Substitutions in an antibody Fv against a cytochrome c biogenesis protein

The starting design is an antibody Fv that sits across several strands and neighbouring loops of its target, a cytochrome c biogenesis protein from Flavobacteriaceae. Every structure and binding effect described here is computed, not measured.

Target: MNKLSLIILIVIFISCKNESKNPESNEENVKSEILSSNSNKEKVKTNTSLKIVEPVKWTTKTNQISETDYELIIVANIEDDYHLYSQKVPENGPLPTVFIFEENDDYDLVGTTSEEEGRTTHDPTFDMEIKSFKNKAVFKQLVKMKKKNSKIMAEIEFMSCNDSQCLTGYSDIEFQI

Starting design: VH: QVQLQESGPGLVKPSETLSLTCTVSGFSVSRANLHWVRQAPGKGLEWLGVIYNNGETNYNTPFTSRLTISVDTSKNQFSLKLSSVTAADTAVYYCARLTVRMDNHWGQGTLVTVSS VL: EIVLTQSPDFQSVTPKEKVTITCRASQSVQTYLHWYQQKPDQSPKLLIKHATELLSGIPSRFSGSGSGTDFTLTINSLEAEDAATYYCQQLFQLPWTFGQGTKLEIK

Modelled complex:
């Protein structure tokens, strides 16, 4: 009935499958799960075998269209068994991919951030049809520059899932023009 | 500096539509994810929904049939409409810019009372 | 939806003592949990994001810990200005949900 009610049930199923996951991340002080070579559940204590998984890595480039117009290109590189959700997701579905550009007087955003076709399929975690990406996803944002030698900063909020888990993520990106 | 301010009628009759506006400064409503949260007197916080920077919305389940969140970019405002209200909708309503990682910004809140 | 249960609901505390508030999620939210402080007639103020990250301008006596389903907010040396209601919030899954709150009073 409610999409989020189904999400709760699906998440419970996922937790039953996750005894031996090894999340890994190189960028954050984020601790995901308490896992260990020795097992289980440590309450408040830290665990030495815990790895932070970072299944999506972001890269950027620019394409100059005119003297002032640029296309900002944002690429998600997605681990083989994970998928990244679209910027547009069903009501009460996963967290969408969101790009939040820092505003300043050096440039104007033109329109919204575009994304590729992706694949819209039934997502068993959320029990709904959701657009997502595998392997690689390309997003593009047009800008009109008001000043040269400007830095454009953006934050990305996103969710990626595999058969075992869903991970909410965050990344900072920049463009030098 | 980022500021959000709620405005609208403080009193709404049962069965009518509650309508609030959040006026925003320090950022563009078209560049942020914008939320409504409410708090009944003496109670906890309840997330109502979000409008994303691309115009898509997501509403908390009990409100999907009654709630509309929309944006007016020309006035740098976003709004909440909640139809068919009852006394249970009496609350302080907050507009907010909420993110997973960045500093959160909240309006001051406005009390809406549903009463004959 | 994910239910967050805080403990205790209420606590009266002497200044300079250590205070511990817990938040338990009905299922894992990983580290996507925020802590808010709310004083009477004020909007919520974010103290800690992502379970452990103290926001700029928040006193270092506040700290957060935990992951998965069990989270703790600690105030190491309580000051009179810390009298407030504290809420946890999960941001792992829509709808976003809050704990029921923990009210702290100062003796």
């Amino acid at each position: 009935m409610n999409k989020l009610s189904l999400i709760i049930l699906i998440v419970i199923f996922i937790s039953c499958k996750n005894e031996s996951k090894n999340p890994e991340s190189n960028e954050e002080n984020v601790k995901s799960e308490i896992l260990s070579s020795n097992s289980n559940k440590e309450k408040v204590k830290t665990n030495t075998s815990l790895k932070i998984v970072e299944p999506v890595k972001w890269t950027t480039k620019t394409n100059q269209i005119s003297e002032t117009d640029y296309e900002l290109i944002i690429v998600a590189n997605i681990e083989d068994d994970y998928h990244l959700y679209s910027q547009k997701v069903p009501e009460n579905g996963p967290l969408p991919t969101v790009f939040i550009f820092e505003e300043n007087d050096d440039y104007d955003l033109v329109g919204t951030t575009s994304e590729e076709e992706g694949r819209t399929t039934h997502d068993p975690t959320f029990d709904m049809e959701i657009k997502s990406f595998k392997n690689k996803a390309v997003f593009k944002q047009l800008v009109k520059m008001k000043k040269k030698n400007s830095k454009i900063m953006a934050e990305i909020e996103f969710m990626s899932c595999n058969d075992s888990q869903c991970l909410t993520g965050y990344s900072d990106i920049e463009f030098q023009i | 500096q980022v500021q959000l301010q709620e405005s609208g009628p403080g009193l709404v009759k049962p069965s009518e539509t509650l309508s609030l506006t959040c006026t925003v400064s320090g950022f563009s409503v078209s560049r942020a994810n914008l939320h409504w949260v409410r708090q009944a007197p003496g109670k906890g916080l309840e997330w109502l929904g979000v409008i994303y920077n691309n115009g898509e919305t997501n509403y908390n389940t009990p409100f999907t049939s009654r709630l509309t969140i929309s944006v007016d970019t020309s006035k740098n405002q976003f709004s909440l409409k909640l139809s068919s209200v009852t006394a249970a909708d009496t609350a302080v309503y907050y507009c907010a810019r909420l993110t997973v990682r960045m500093d959160n910004h909240w309006g001051q809140g406005t009390l809406v009372t549903v009463s004959s | 939806e994910i239910v967050l249960t805080q403990s205790p609901d209420f606590q009266s505390v002497t200044p300079k003592e250590k205070v511990t508030i817990t938040c338990r999620a009905s299922q894992s939210v990983q580290t996507y949990l925020h802590w808010y402080q709310q004083k009477p007639d004020q909007s919520p103020k974010l103290l800690i994001k992502h379970a452990t990250e103290l926001l700029s301008g928040i006193p270092s006596r506040f700290s957060g810990s935990g992951s998965g389903t069990d989270f703790t907010l600690t105030i190491n040396s309580l000051e009179a200005e810390d009298a407030a209601t504290y809420y946890c919030q999960q941001l792992f899954q829509l709808p976003w949900t809050f704990g029921q709150g923990t009210k702290l009073e100062i003796k």

Numbering is sequential along each chain. Binder residues are marked VH or VL, and unmarked residues belong to the target. At the start, VH Tyr52 rests on Pro96 and Val98, while VH Arg31 lies against Glu103 and Leu109. VL Gln30, VL Tyr32 and VL Phe92 cover the strand from Cys166 to Thr168, and VL Leu94 meets Leu95. Each step modifies the reference, the best design up to that point.

1. Q: What do VL Q30N and VL Y32D do together in CDR-L1? A: Predicted binding is much stronger, and this becomes the reference. VL Asn30 keeps the hydrogen bond to the Cys166 backbone but gives up Leu167. VL Asp32 hydrogen-bonds to Thr168, whose backbone the tyrosine engaged. The pose shifts, and VH Arg31 gains bonds to the backbones of Phe101 and Glu102. Shorter side chains may let the Fv settle better, though neither substitution is isolated.

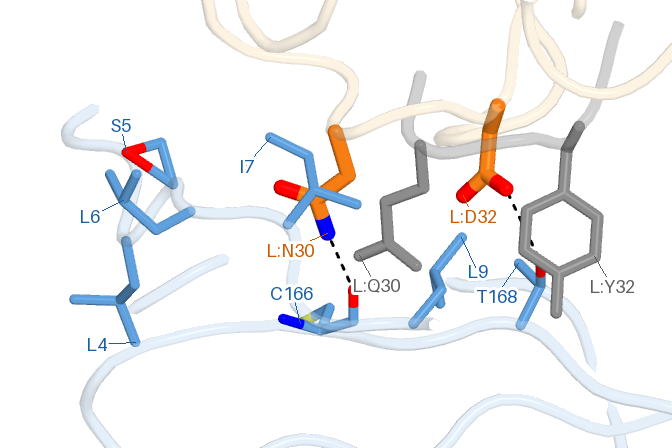
VL Q30N and Y32D near Cys166 and Thr168, with old side chains gray, new ones orange and target residues blue. Dashes in these pictures mark polar contacts in a single prediction; the text goes by what most predictions agree on, which may be fewer bonds.

2. Q: How does VH Y52R in CDR-H2 fare with VL S28I in CDR-L1? A: The pair is strongly disfavored by the calculation. In a different pose, VH Arg52 keeps Val98 and forms a salt bridge with Glu157, but loses Pro96. VL position 28 has no stable contact before or after. The charge pair may be a poor exchange for a ring on a nonpolar patch.

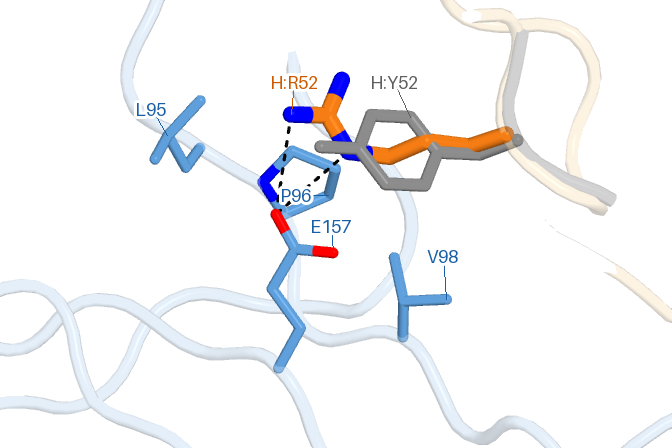
VH Y52R near Pro96, Val98 and Glu157, with the old binder overlaid on the new pose.

3. Q: What about VH Y52S with VL Q93T and VL L94F in CDR-L3? A: The modelled interaction gets much weaker. VH Ser52 loses both Pro96 and Val98. VL Thr93 trades Asn92 and Phe126 for a bond to the Gly93 backbone, while VL Phe94 keeps Leu95 and exchanges Asn92 and Gly93 for Pro96. The missing tyrosine ring is again a plausible cause, among three changes.

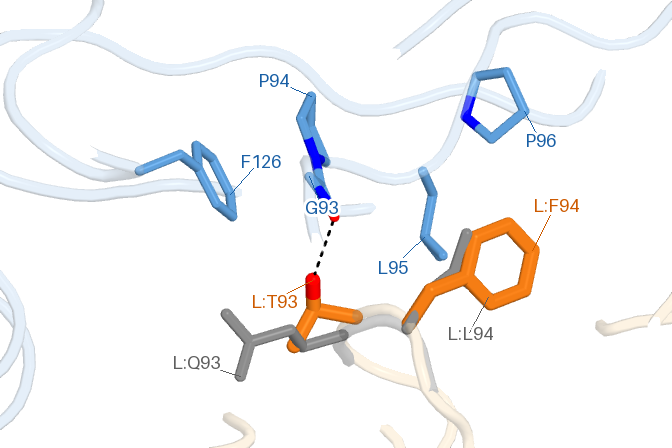
VL L94F and Q93T near Gly93, Leu95, Pro96 and Phe126, with the old binder overlaid on the new pose.

4. Q: What happens when VL L94F accompanies VH R101G in CDR-H3? A: This design is predicted to bind worse. VH Gly101 bonds to Glu157 through its backbone, but the arginine's salt bridges to Glu155 and Asp172 vanish, along with its contact with Tyr170. VL Phe94 keeps the leucine's contacts and adds Pro96, so the lost arginine seems the likelier cost.

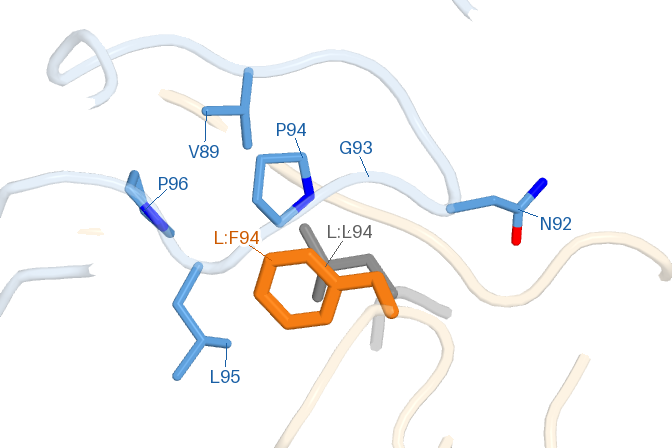
VL L94F beside Asn92, Gly93, Leu95 and Pro96.

5. Q: How do VL N30S and VL D32N compare with the reference? A: Predicted binding is about the same, so neither is kept. VL Ser30 loses the bond to Cys166 and only grazes it, while VL Asn32 still bonds to Thr168. A neutral polar group apparently serves there about as well as an acid.

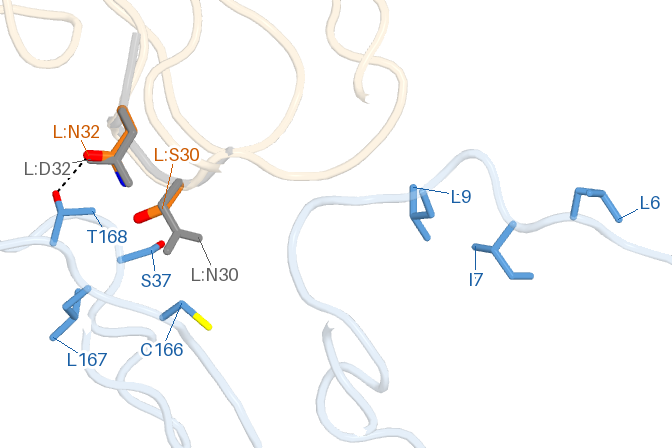
VL N30S and D32N beside Cys166, Leu167 and Thr168.

6. Q: What follows from combining VH Y52R, VH N58T and VL P95I? A: The trio underperforms badly in silico. In a different pose, VH Arg52 lies against Leu95 and Pro96, leaving Val98. VH Thr58 loses faint contacts with the loop from Val89 to Glu91, and VL Ile95 lacks the proline's contact with Asn92. Three large setbacks now share the removal of VH Tyr52, which suggests that the ring matters.

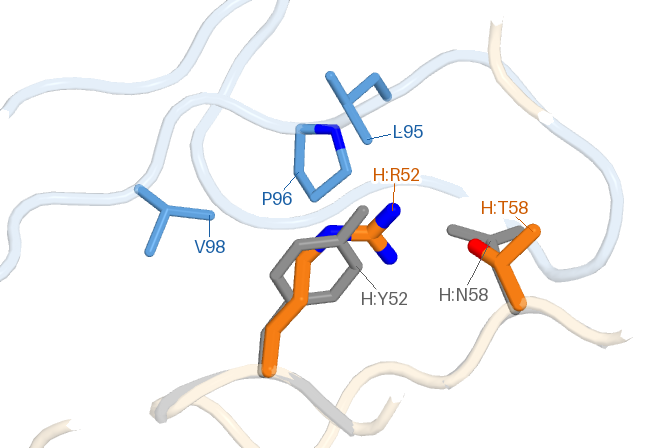
VH Y52R and N58T with Leu95, Pro96 and Val98, the old binder overlaid on the new pose.

7. Q: What does VH R31I do alone in CDR-H1? A: The modelled interaction holds roughly level, and the reference stays. VH Ile31 keeps Glu103 but loses Leu109 and the bonds to Phe101 and Glu102. As the pose shifts, VH Ser28 bonds to Glu103 and VH Thr99 to Glu157, perhaps compensating.

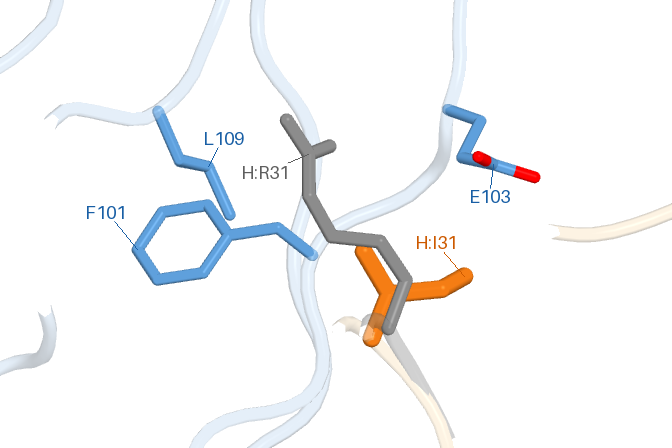
VH R31I near Phe101, Glu103 and Leu109, with the old binder overlaid on the new pose.

8. Q: And VH V100R, alone in CDR-H3? A: It is favored by the calculation and joins the reference. VH Arg100 retains the valine's backbone bond to Glu157 and adds a salt bridge to it. It also reaches Leu95 and Thr168 and bonds to the Phe158 backbone. Both length and charge could help where an acidic strand residue lies near a nonpolar one.

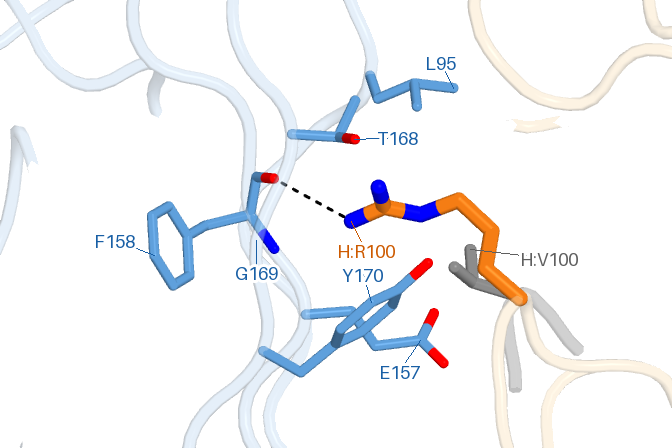
VH V100R among Leu95, Glu157, Phe158 and Thr168.

9. Q: What is the effect of VL L91T in CDR-L3? A: The calculation finds little difference, and the reference is unchanged. Leucine and threonine both merely brush Leu95, so this position probably contributes little directly.

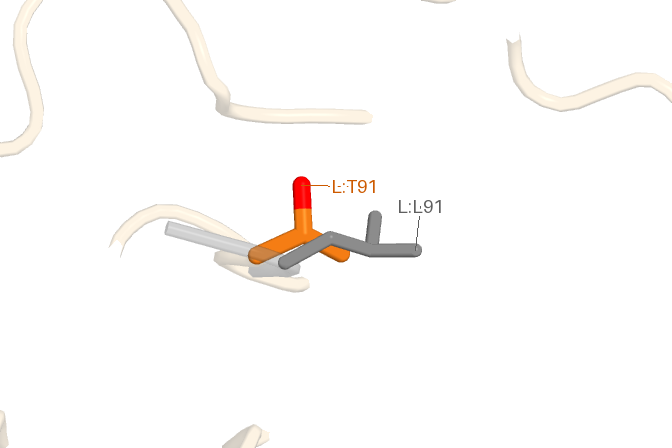
VL L91T, with no target residue close enough to draw.

10. Q: How do VL D32Q and VL L94S fare together? A: Predicted binding is weaker. VL Gln32 still touches Thr168 but loses the hydrogen bond. VL Ser94 leaves Leu95 and only skims Asn92 and Gly93. Either the lost bond or the lost nonpolar contact could be responsible.

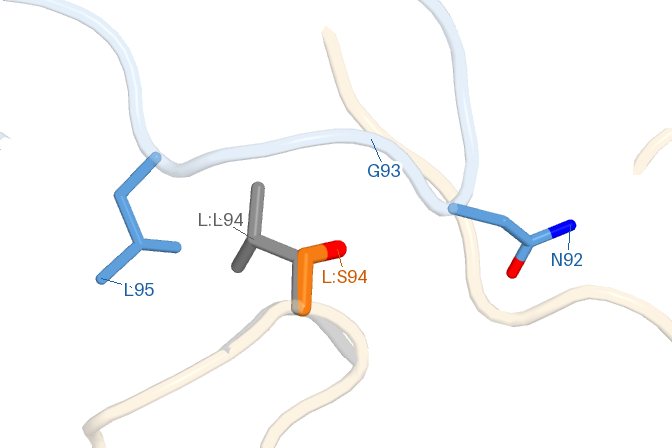
VL L94S near Asn92, Gly93 and Leu95, with the old binder overlaid on the new pose.

11. Q: What comes of VH R101V with VL L94T and VL W96I? A: The variant is predicted to bind far worse. VH Val101 still touches Glu155 and Tyr170 but cannot form salt bridges. VL Thr94 swaps Leu95 for a bond to the Asn92 backbone, and VL Ile96 loses the tryptophan's light touch on Leu95. As in step 4, removing the positive charge probably hurts, and uncovering Leu95 may add to the cost.

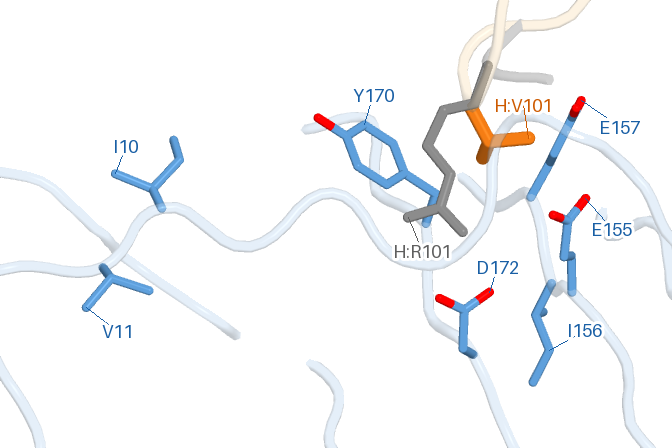
VH R101V near Glu155, Tyr170 and Asp172.

12. Q: Where do VH R31I, VH R100L and VL L94Q leave the design? A: It underperforms the reference in silico. VH Ile31 keeps only Glu103, losing bonds to Phe101, Glu102 and Tyr107. VH Leu100 holds Leu95 and Glu157 but gives up the salt bridge, Phe158 and Thr168. VL Gln94 still meets Leu95, though with a more polar side chain. The cost cannot be assigned to any one substitution.

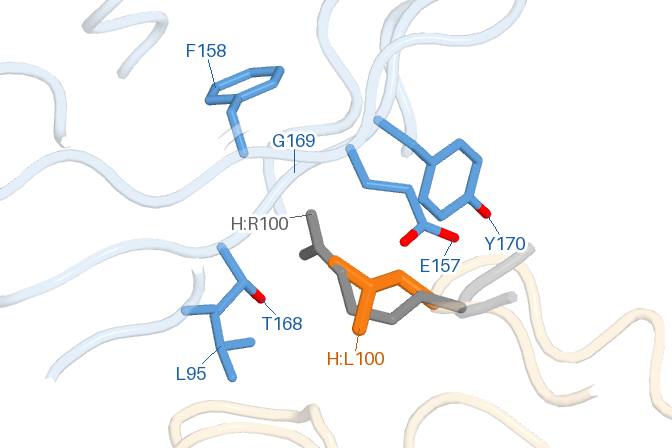
VH R100L near Leu95, Glu157, Phe158 and Thr168.

13. Q: Where do VH N53P, VH R100L and VL L91T leave it? A: The modelled interaction gets stronger, and all three enter the reference. In CDR-H2, VH Pro53 replaces a bond to the Phe99 backbone with packing against Val98. VH Leu100 makes the same contacts as in step 12, and VL Thr91 stays marginal. Proline may suit the nonpolar patch and stiffen the loop, but it is never tested alone.

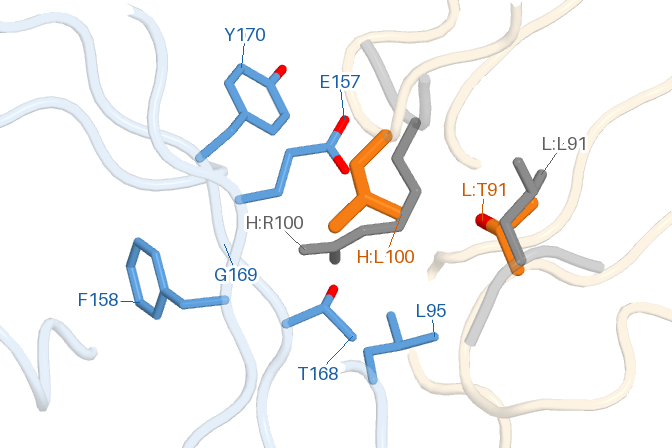
VH R100L and VL L91T with Leu95, Glu157 and Thr168.

14. Q: What do VH F27R in CDR-H1 and VL F92Q in CDR-L3 do? A: Predicted binding hardly moves, and neither is kept. VH Arg27 exchanges a faint contact with Glu103 for a salt bridge to Glu102. VL Gln92 bonds to the Cys166 backbone where the ring used to pack. The new polar contacts may only repay the cost of shedding water.

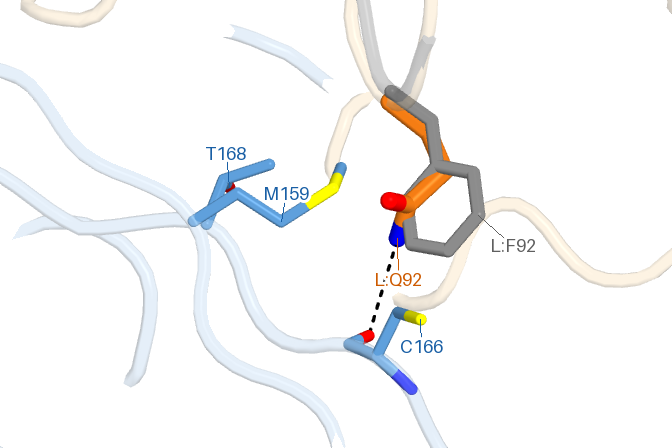
VL F92Q near Met159, Cys166 and Thr168.

15. Q: How does VH N33S fare in CDR-H1? A: It roughly ties in silico, so the asparagine stays. VH Ser33 loses the bond to Glu157 and just grazes Val98, suggesting that this bond is dispensable.

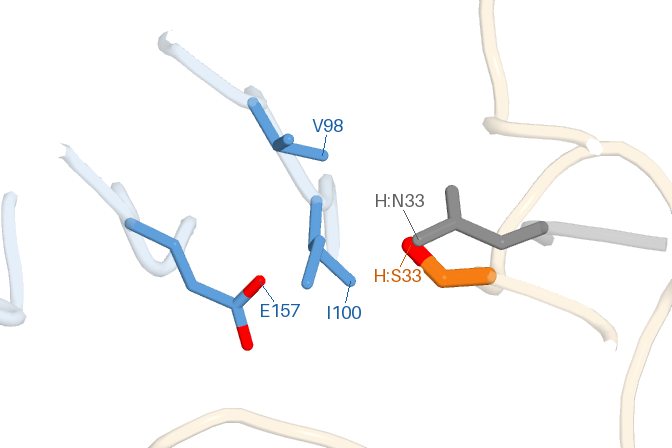
VH N33S near Val98, Ile100 and Glu157.

16. Q: What does VH T99R do in CDR-H3? A: The calculation shows no clear preference, and the reference stands. VH Arg99 trades a slight contact with Glu157 for a salt bridge to Glu155. VH Arg101 already pairs with that acid, which may explain why another charge adds little.

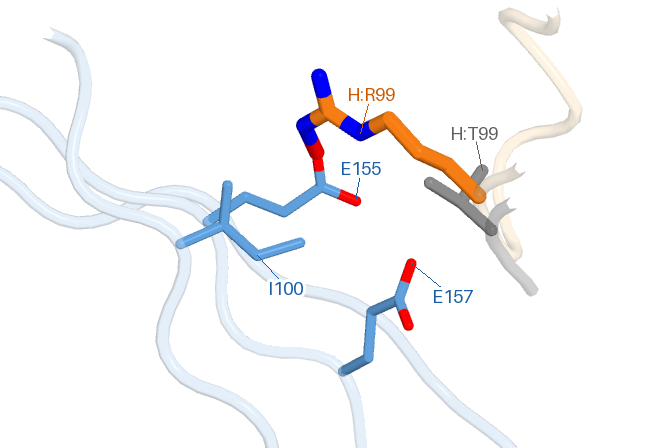
VH T99R near Ile100, Glu155 and Glu157.

The best design comes from step 13 and is predicted to bind far better than the start. It differs from the start by VH N53P and V100L and by VL Q30N, Y32D and L91T.

Final design: VH: QVQLQESGPGLVKPSETLSLTCTVSGFSVSRANLHWVRQAPGKGLEWLGVIYPNGETNYNTPFTSRLTISVDTSKNQFSLKLSSVTAADTAVYYCARLTLRMDNHWGQGTLVTVSS VL: EIVLTQSPDFQSVTPKEKVTITCRASQSVNTDLHWYQQKPDQSPKLLIKHATELLSGIPSRFSGSGSGTDFTLTINSLEAEDAATYYCQQTFQLPWTFGQGTKLEIK

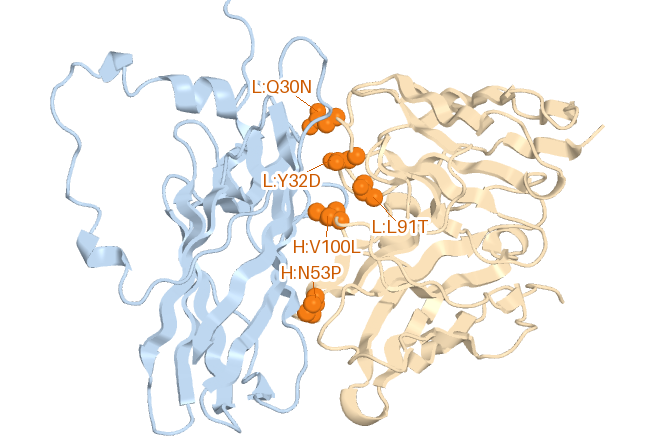
The final complex, with the target pale blue, the binder pale orange and side chains that differ from the start as orange spheres.

Against this target, the predictions favor nonpolar cover for Leu95, Pro96 and Val98, together with a positive charge facing Glu155 and Asp172. VH Tyr52, VH Pro53, VH Leu100 and VL Leu94 supply the cover, and VH Arg101 supplies the charge. At VH position 100, arginine and leucine both appear in improved designs, so reaching Leu95 may matter more than charge. In CDR-L1, short polar side chains suit Cys166 and Thr168, and VL Asp32 also pairs with Lys41 in the final model.

The calculation disfavors every variant that replaces VH Tyr52, VH Arg101 or VL Leu94, although these substitutions always come with others. Those three are best retained, while extra salt bridges from VH positions 27 and 99 bring no clear predicted gain in the variants tried.